Client: My target is the archaeal large ribosomal subunit protein uL23: MKNRQILKFTHLTEKAMNNVERLNELVFVADIKASKPEIKKAIEDEYKVKVIRINTTIDQKKRKKVTVRLSEDNPAIDIATRLGMI

My starting design is a 92-residue minibinder: SGELARLYEKIRRVRSLEELQEVLQEMLEVVKRDPGATEEDLYDVIRSFFQSLKKFRGTEEYRKNKFAIFMGVREKKEEVMAIIRERQRLAQ

Computed backbone of the complex, before any changes:
Amino acid sequence: MKNRQILKFTHLTEKAMNNVERLNELVFVADIKASKPEIKKAIEDEYKVKVIRINTTIDQKKRKKVTVRLSEDNPAIDIATRLGMI
Amino acid sequence: SGELARLYEKIRRVRSLEELQEVLQEMLEVVKRDPGATEEDLYDVIRSFFQSLKKFRGTEEYRKNKFAIFMGVREKKEEVMAIIRERQRLAQ
């Protein structure tokens, strides 16, 4: 499985924006087949950050939504800005 | 540029969300009119805005307007990014 195909895109909702600021968290949509370790590695390699928590859920649209919390040394707002989420 | 350097000092010292947004607009205008400005220059400006925005987290004005502020910044950033990328394309 290619690392580039693991992370599909980001979605910014009001809740996700609040979590970026309040919790240092980002939300991605990932390949439905990708595992948490694969997703963690893809994020850490691509953005040179440390992921300290990762959760996945399947939303009502059958997409794998991934919430990652980054170390405080890696402000999520910086990543969100570069990704066009903000 | 020295104009951006002055504005980086100014944005750290803002005392209101209104002033913060005004300084952001000034910085974005400098980036827009500088033909040598890069995507990284724009990202640096946006970063400084959000660093200064942290000072207002405890205020009602911030809580009430946070979403509008984020969406407004995104819109302005995308506008300026398009200008930078067009310049890069024409330089080829």

Where do they meet?

Consultant: Binder helix 3 lies against target I77, D78, T81, R82 and I86, and also reaches target E21. Helix 4 meets target E14, M17, N18 and E21, along with T81 and the loop holding G84 and I86. All structures and binding effects here are computed rather than measured. Each variant is compared with the parent sequence, meaning the best design so far.

Client: Does F67N with E78Y raise binding?

Consultant: No, it lowers predicted binding. On helix 4, binder F67 rests against target E14 and M17, while binder E78 only grazes target G84. Small, polar asparagine may forfeit that packing, but the variant has no reliable placement, and neither mutation can be blamed alone.

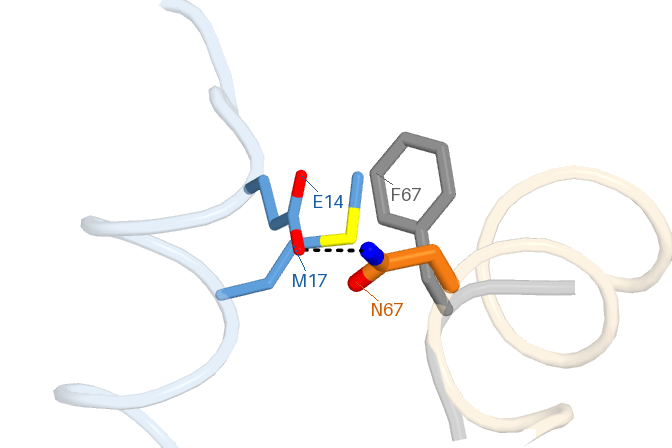
F67N is shown with the old side chain gray, the new one orange, and target E14 and M17 blue. Dashes in these pictures mark polar contacts in a single prediction; the text counts only contacts that most of the models share.

Client: Which direction does binding move with R57F?

Consultant: Downward, in the prediction. Binder R57, on helix 3, forms a salt bridge with target E21. The new arrangement is uncertain, but an uncharged ring cannot replace that pairing, which probably explains the loss.

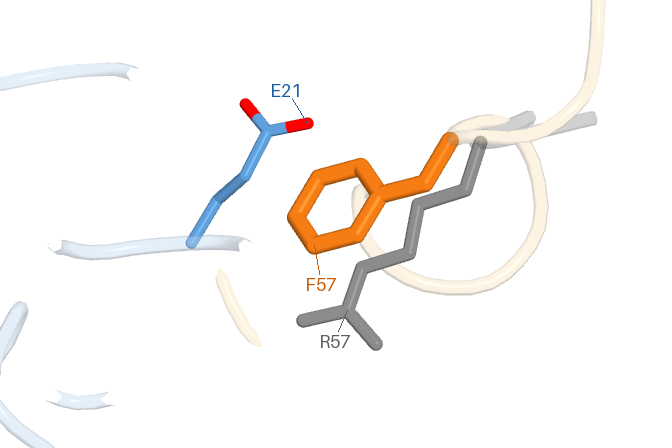
R57F is shown beside target E21.

Client: What consequence do R57K and F67M have?

Consultant: Essentially none for computed binding. Binder K57 keeps the salt bridge to target E21 and adds a hydrogen bond to its backbone, while binder M67 still covers target E14 and M17. Preserving charge and nonpolar bulk seems sufficient, but the parent sequence stays.

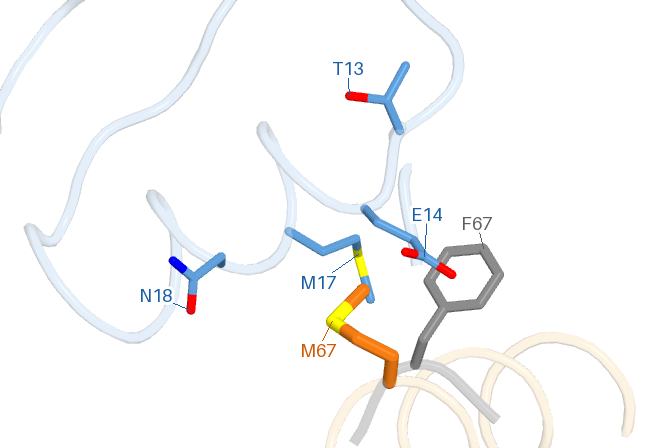
F67M is shown with target T13, E14, M17 and N18.

Client: Is the F50W variant predicted to bind more strongly?

Consultant: Yes, much more strongly. Binder F50, on helix 3, sits against target I77 and I86. Tryptophan keeps both contacts, and its ring NH adds a hydrogen bond to target T81, a likely source of the gain. This becomes the parent sequence.

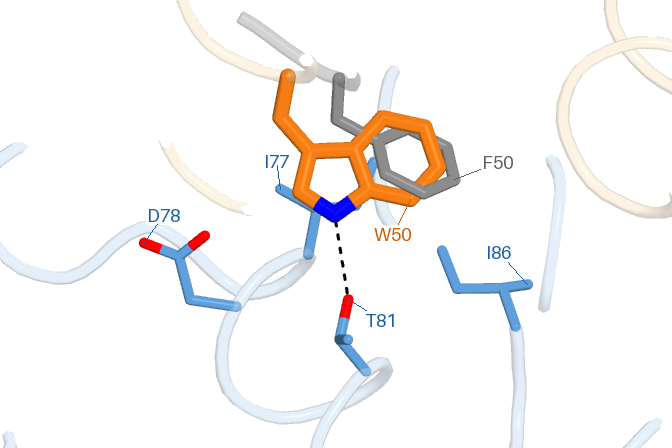
F50W is shown with target I77, D78, T81 and I86.

Client: Is Y43F worth synthesizing for tighter binding?

Consultant: Probably not; predicted binding looks unchanged. Either ring at this helix 3 position lies against target T81 and R82, so the hydroxyl seems dispensable. Binder R74 gains a hydrogen bond to target H11 without evident benefit, and Y43 stays.

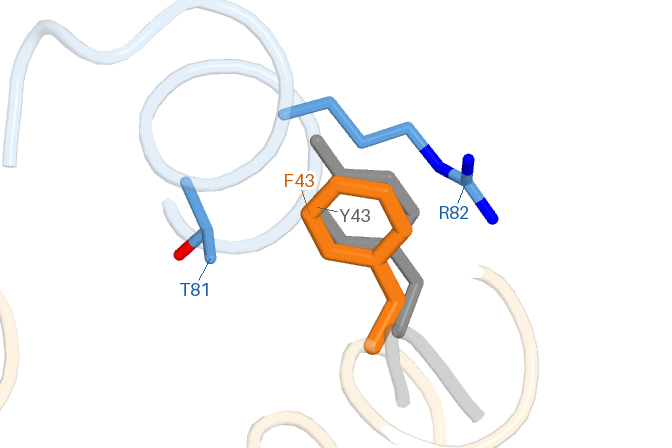
Y43F is shown with target T81 and R82.

Client: Do I46S, F67Y and R74I make the association less stable?

Consultant: Yes, far less stable in the prediction. In the parent sequence, binder I46 touches target T81, binder F67 touches target E14, and binder R74 meets target I86 and hydrogen-bonds to the G84 backbone. The variant cannot be placed confidently. Shortening I46 or removing arginine's donors could matter, but the effects cannot be separated.

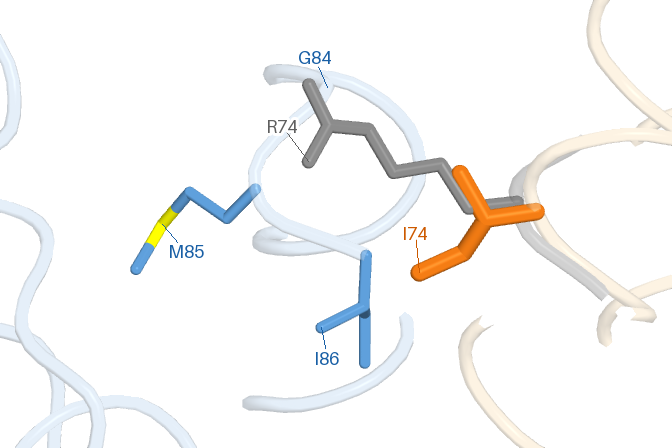
R74I is overlaid on the parent pose beside target G84, M85 and I86.

Client: Does W50M raise binding?

Consultant: No, it sharply lowers predicted binding. Methionine lacks the broad ring that covers target I77 and I86 and the NH that bonds to target T81. Its own contacts are uncertain, but being hydrophobic is apparently not enough here.

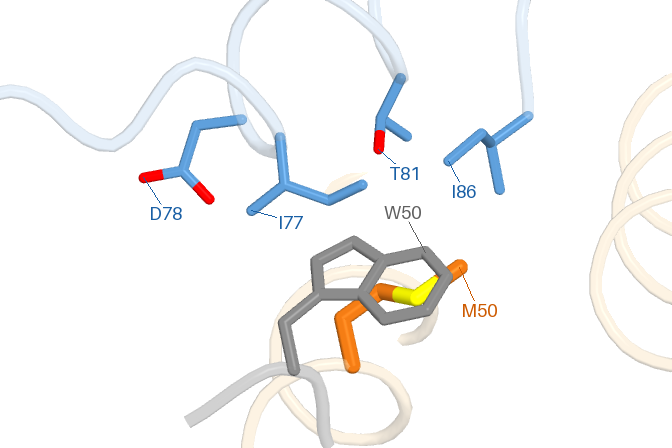
W50M is shown with target I77, D78, T81 and I86.

Client: Which way does binding move with Y62Q?

Consultant: Steeply downward, as modelled. Binder Y62, on helix 4, hydrogen-bonds to target E21. Glutamine can donate hydrogen bonds too, but may lack tyrosine's reach and rigidity; there is no dependable structure to confirm that.

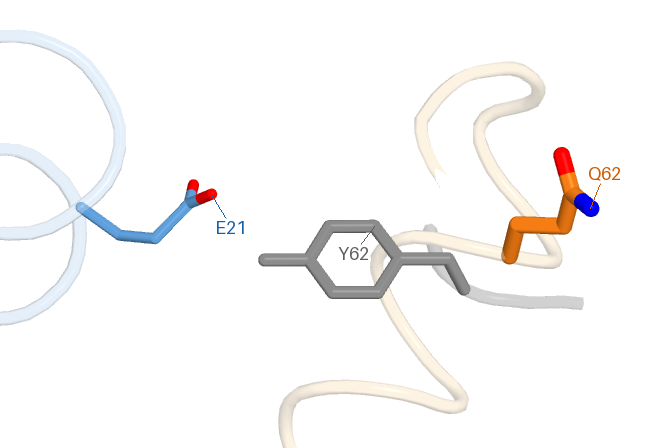
Y62Q is overlaid on the parent pose beside target E21.

Client: What do E40I, K66N and K77R do to binding?

Consultant: It is predicted to become much weaker. Binder E40, on helix 3, forms a salt bridge with target R82, whereas I40 makes no lasting contact. On helix 4, N66 keeps the hydrogen bond to target N18. Binder K77 bonds to the backbones of target T81 and I86; arginine still touches T81 but keeps only the I86 bond. Either lost interaction could contribute.

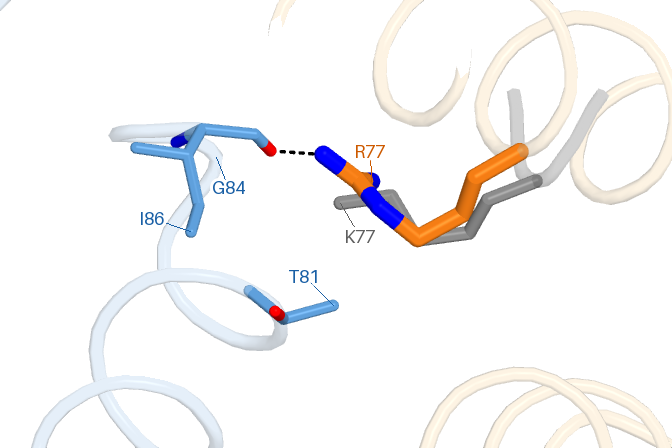
K77R is shown with target T81, G84 and I86.

Client: Is the Y43D variant predicted to bind more strongly?

Consultant: No, far more weakly. Aspartate removes the ring lying against target T81 and R82, and no clear binding arrangement emerges. Since phenylalanine is tolerated, ring packing seems more useful here than a negative charge near that arginine.

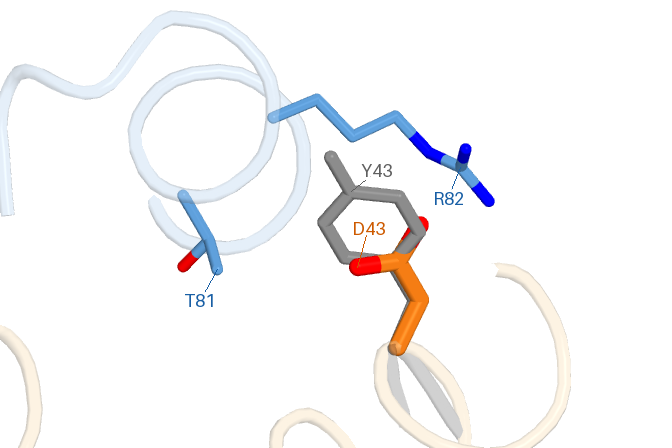
Y43D is overlaid on the parent pose beside target T81 and R82.

Client: Is R74Q worth making for tighter binding?

Consultant: No, it is expected to bind worse. Glutamine at this helix 4 position still touches target I86 but loses the hydrogen bond to the target G84 backbone, perhaps because it is shorter. Binder Y62 gains packing against target E21, while binder Y43, W50 and R57 each lose some of theirs.

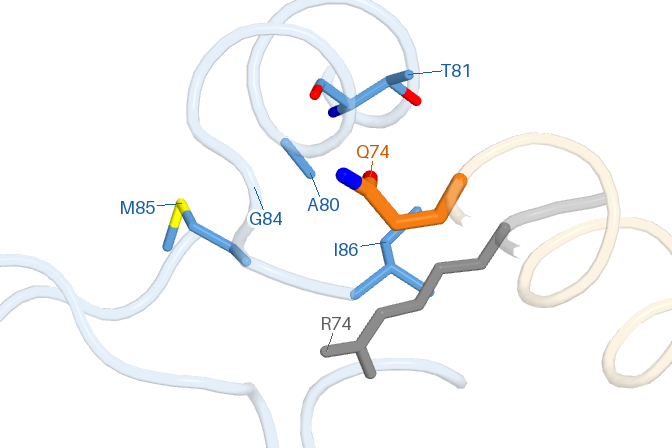
R74Q is shown with target T81, G84, M85 and I86.

Client: Do W50H, Y62L and K77L destabilize the association?

Consultant: Yes, greatly, according to the prediction. Histidine offers target I77 and I86 a smaller ring, and the leucines cannot make the side-chain hydrogen bonds from binder Y62 to target E21 or from binder K77 to target T81 and I86. Any of these could matter, and the variant's placement is unresolved.

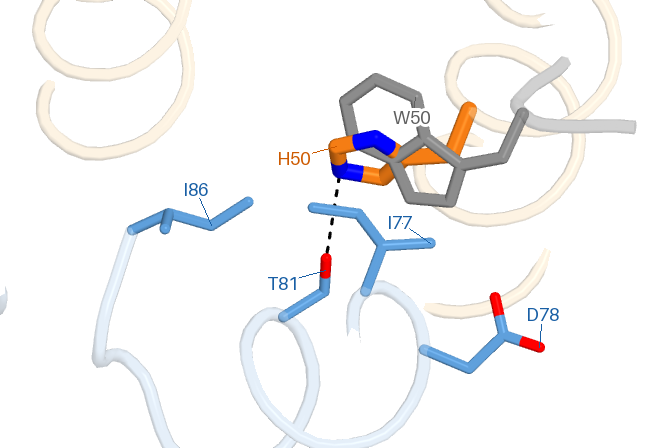
W50H is shown with target I77, D78, T81 and I86.

Client: Does Q51R with E75R raise binding?

Consultant: It does, in the prediction. Neither original residue has a stable target contact. Binder R51, on helix 3, now forms a salt bridge with target D78, while R75 on helix 4 stays unengaged. Binder Y43 also gains a hydrogen bond to the target R82 backbone, binder R74 gains one to target H11, and binder Y62 settles against target E21. The bridge is a plausible cause, though it is not isolated. Both mutations enter the parent sequence.

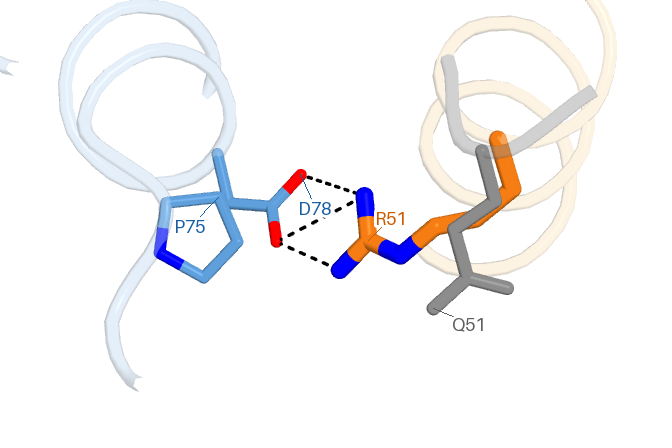
Q51R is shown with target P75 and D78.

Client: Which direction does binding move with W50F?

Consultant: Far downward, as computed. Phenylalanine still meets target I77 and I86 but loses the hydrogen bond to target T81. The binder's R51 salt bridge and the new Y43 and R74 hydrogen bonds also vanish, suggesting that tryptophan helps seat the surrounding interface.

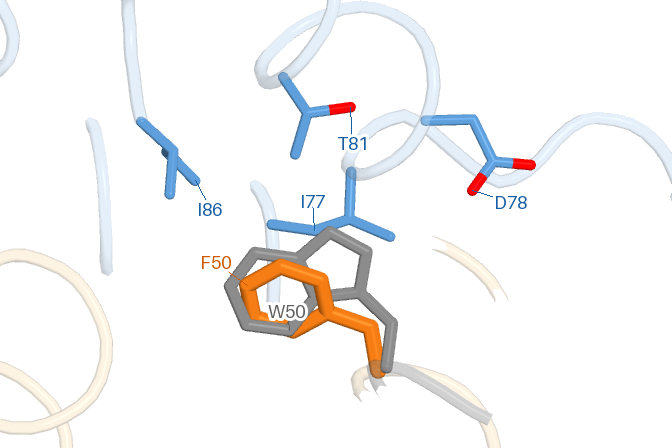
W50F is shown with target I77, D78, T81 and I86.

Client: What consequence do F67Y, F70W and R87K have?

Consultant: Predicted binding becomes stronger. All three are on helix 4. Binder F70 touches target M17 and I77, and the larger W70 additionally reaches target V20, E21 and I86. Binder Y67 keeps the contacts with target E14 and M17, position 87 stays unengaged, and binder Y43 loses its backbone hydrogen bond. Broader packing by W70 may explain the gain, but no variant tests it alone. All three join the parent sequence.

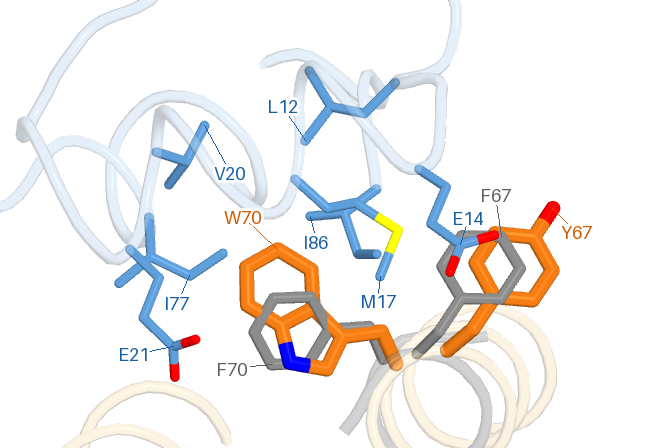
F70W and F67Y are shown with target E14, M17, V20, E21, I77 and I86.

Client: Is the variant with R47Q, R51S and K77Q predicted to bind more strongly?

Consultant: No, much more weakly. Binder R47 lies against target D78, though near the like charge of target R82, and binder R51 pairs with that same aspartate. Binder K77 bonds to the target backbone at T81 and I86. Removing three positive charges probably weakens these attractions, though the new contacts cannot be trusted.

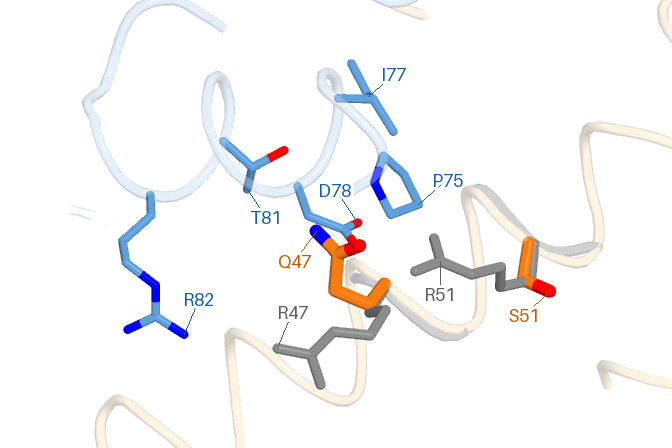
R47Q and R51S are overlaid on the parent pose beside target P75, I77, D78, T81 and R82.

Client: Is Y43F with E61L and Y67F worth synthesizing for tighter binding?

Consultant: Probably not; modelled binding is about the same. Binder F43 still meets target T81 and R82, and binder F67 still meets target E14 and M17, so neither hydroxyl seems essential. Binder position 61 has no persistent contact either way. The parent sequence stays.

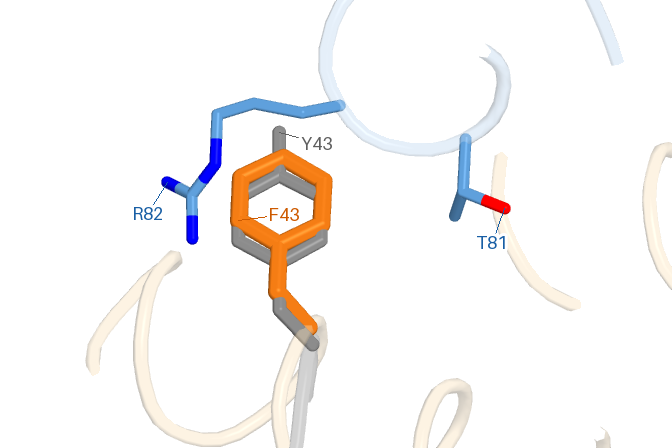
Y43F is shown beside target T81 and R82.

Client: Do K66Q, M71F and K77T make the association less stable?

Consultant: Yes, it is predicted to be far less stable. Binder K66 hydrogen-bonds to target N18 and forms a salt bridge with target E21, a pairing that needs its charge. Phenylalanine may fit poorly where binder M71 meets target M17, and threonine may be too short for binder K77's bonds to the target backbone. Without a reliable pose, these remain inferences.

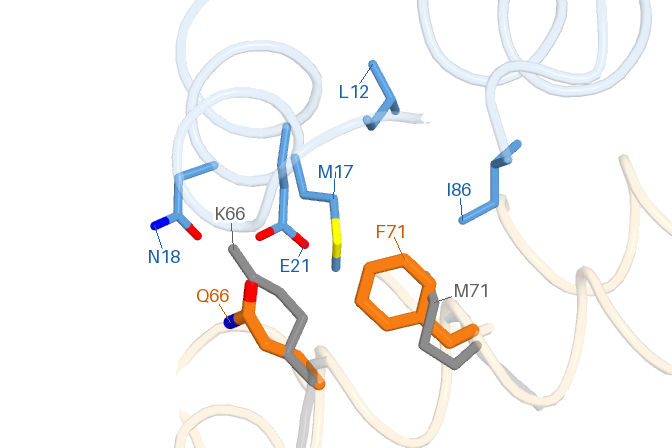
K66Q and M71F are overlaid on the parent pose beside target L12, M17, N18, E21 and I86.

Client: Which design comes out best?

Consultant: The one carrying F50W, Q51R, F67Y, F70W, E75R and R87K. It has a confidently modelled interface and is predicted to bind far better than the start.

Its sequence is: SGELARLYEKIRRVRSLEELQEVLQEMLEVVKRDPGATEEDLYDVIRSFWRSLKKFRGTEEYRKNKYAIWMGVRRKKEEVMAIIREKQRLAQ

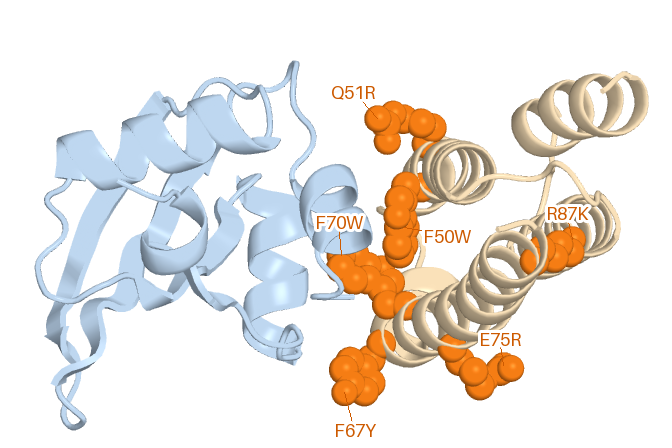
The final complex is shown with the target pale blue, the binder pale orange, and side chains that differ from the start as orange spheres.

Client: What does this target want from a binder?

Consultant: The predictions most clearly favor tryptophan at binder position 50, covering target I77 and I86 while hydrogen-bonding to T81. They also favor an aromatic ring at binder 43 against target T81 and R82, an aromatic or methionine at binder 67 against target E14 and M17, and probably tryptophan at binder 70, spanning target M17 and I77.

Around that core, they favor a positive residue at binder 57 and tyrosine at 62 for target E21, and arginine at binder 74 beside target I86. Support for binder R51 facing target D78, and binder K77 facing the target backbone, comes only from combined mutations. The predictions argue against replacing W50 with something smaller, trading packing rings for small polar residues, and shortening or neutralizing the side chains that reach the target's acids and backbone.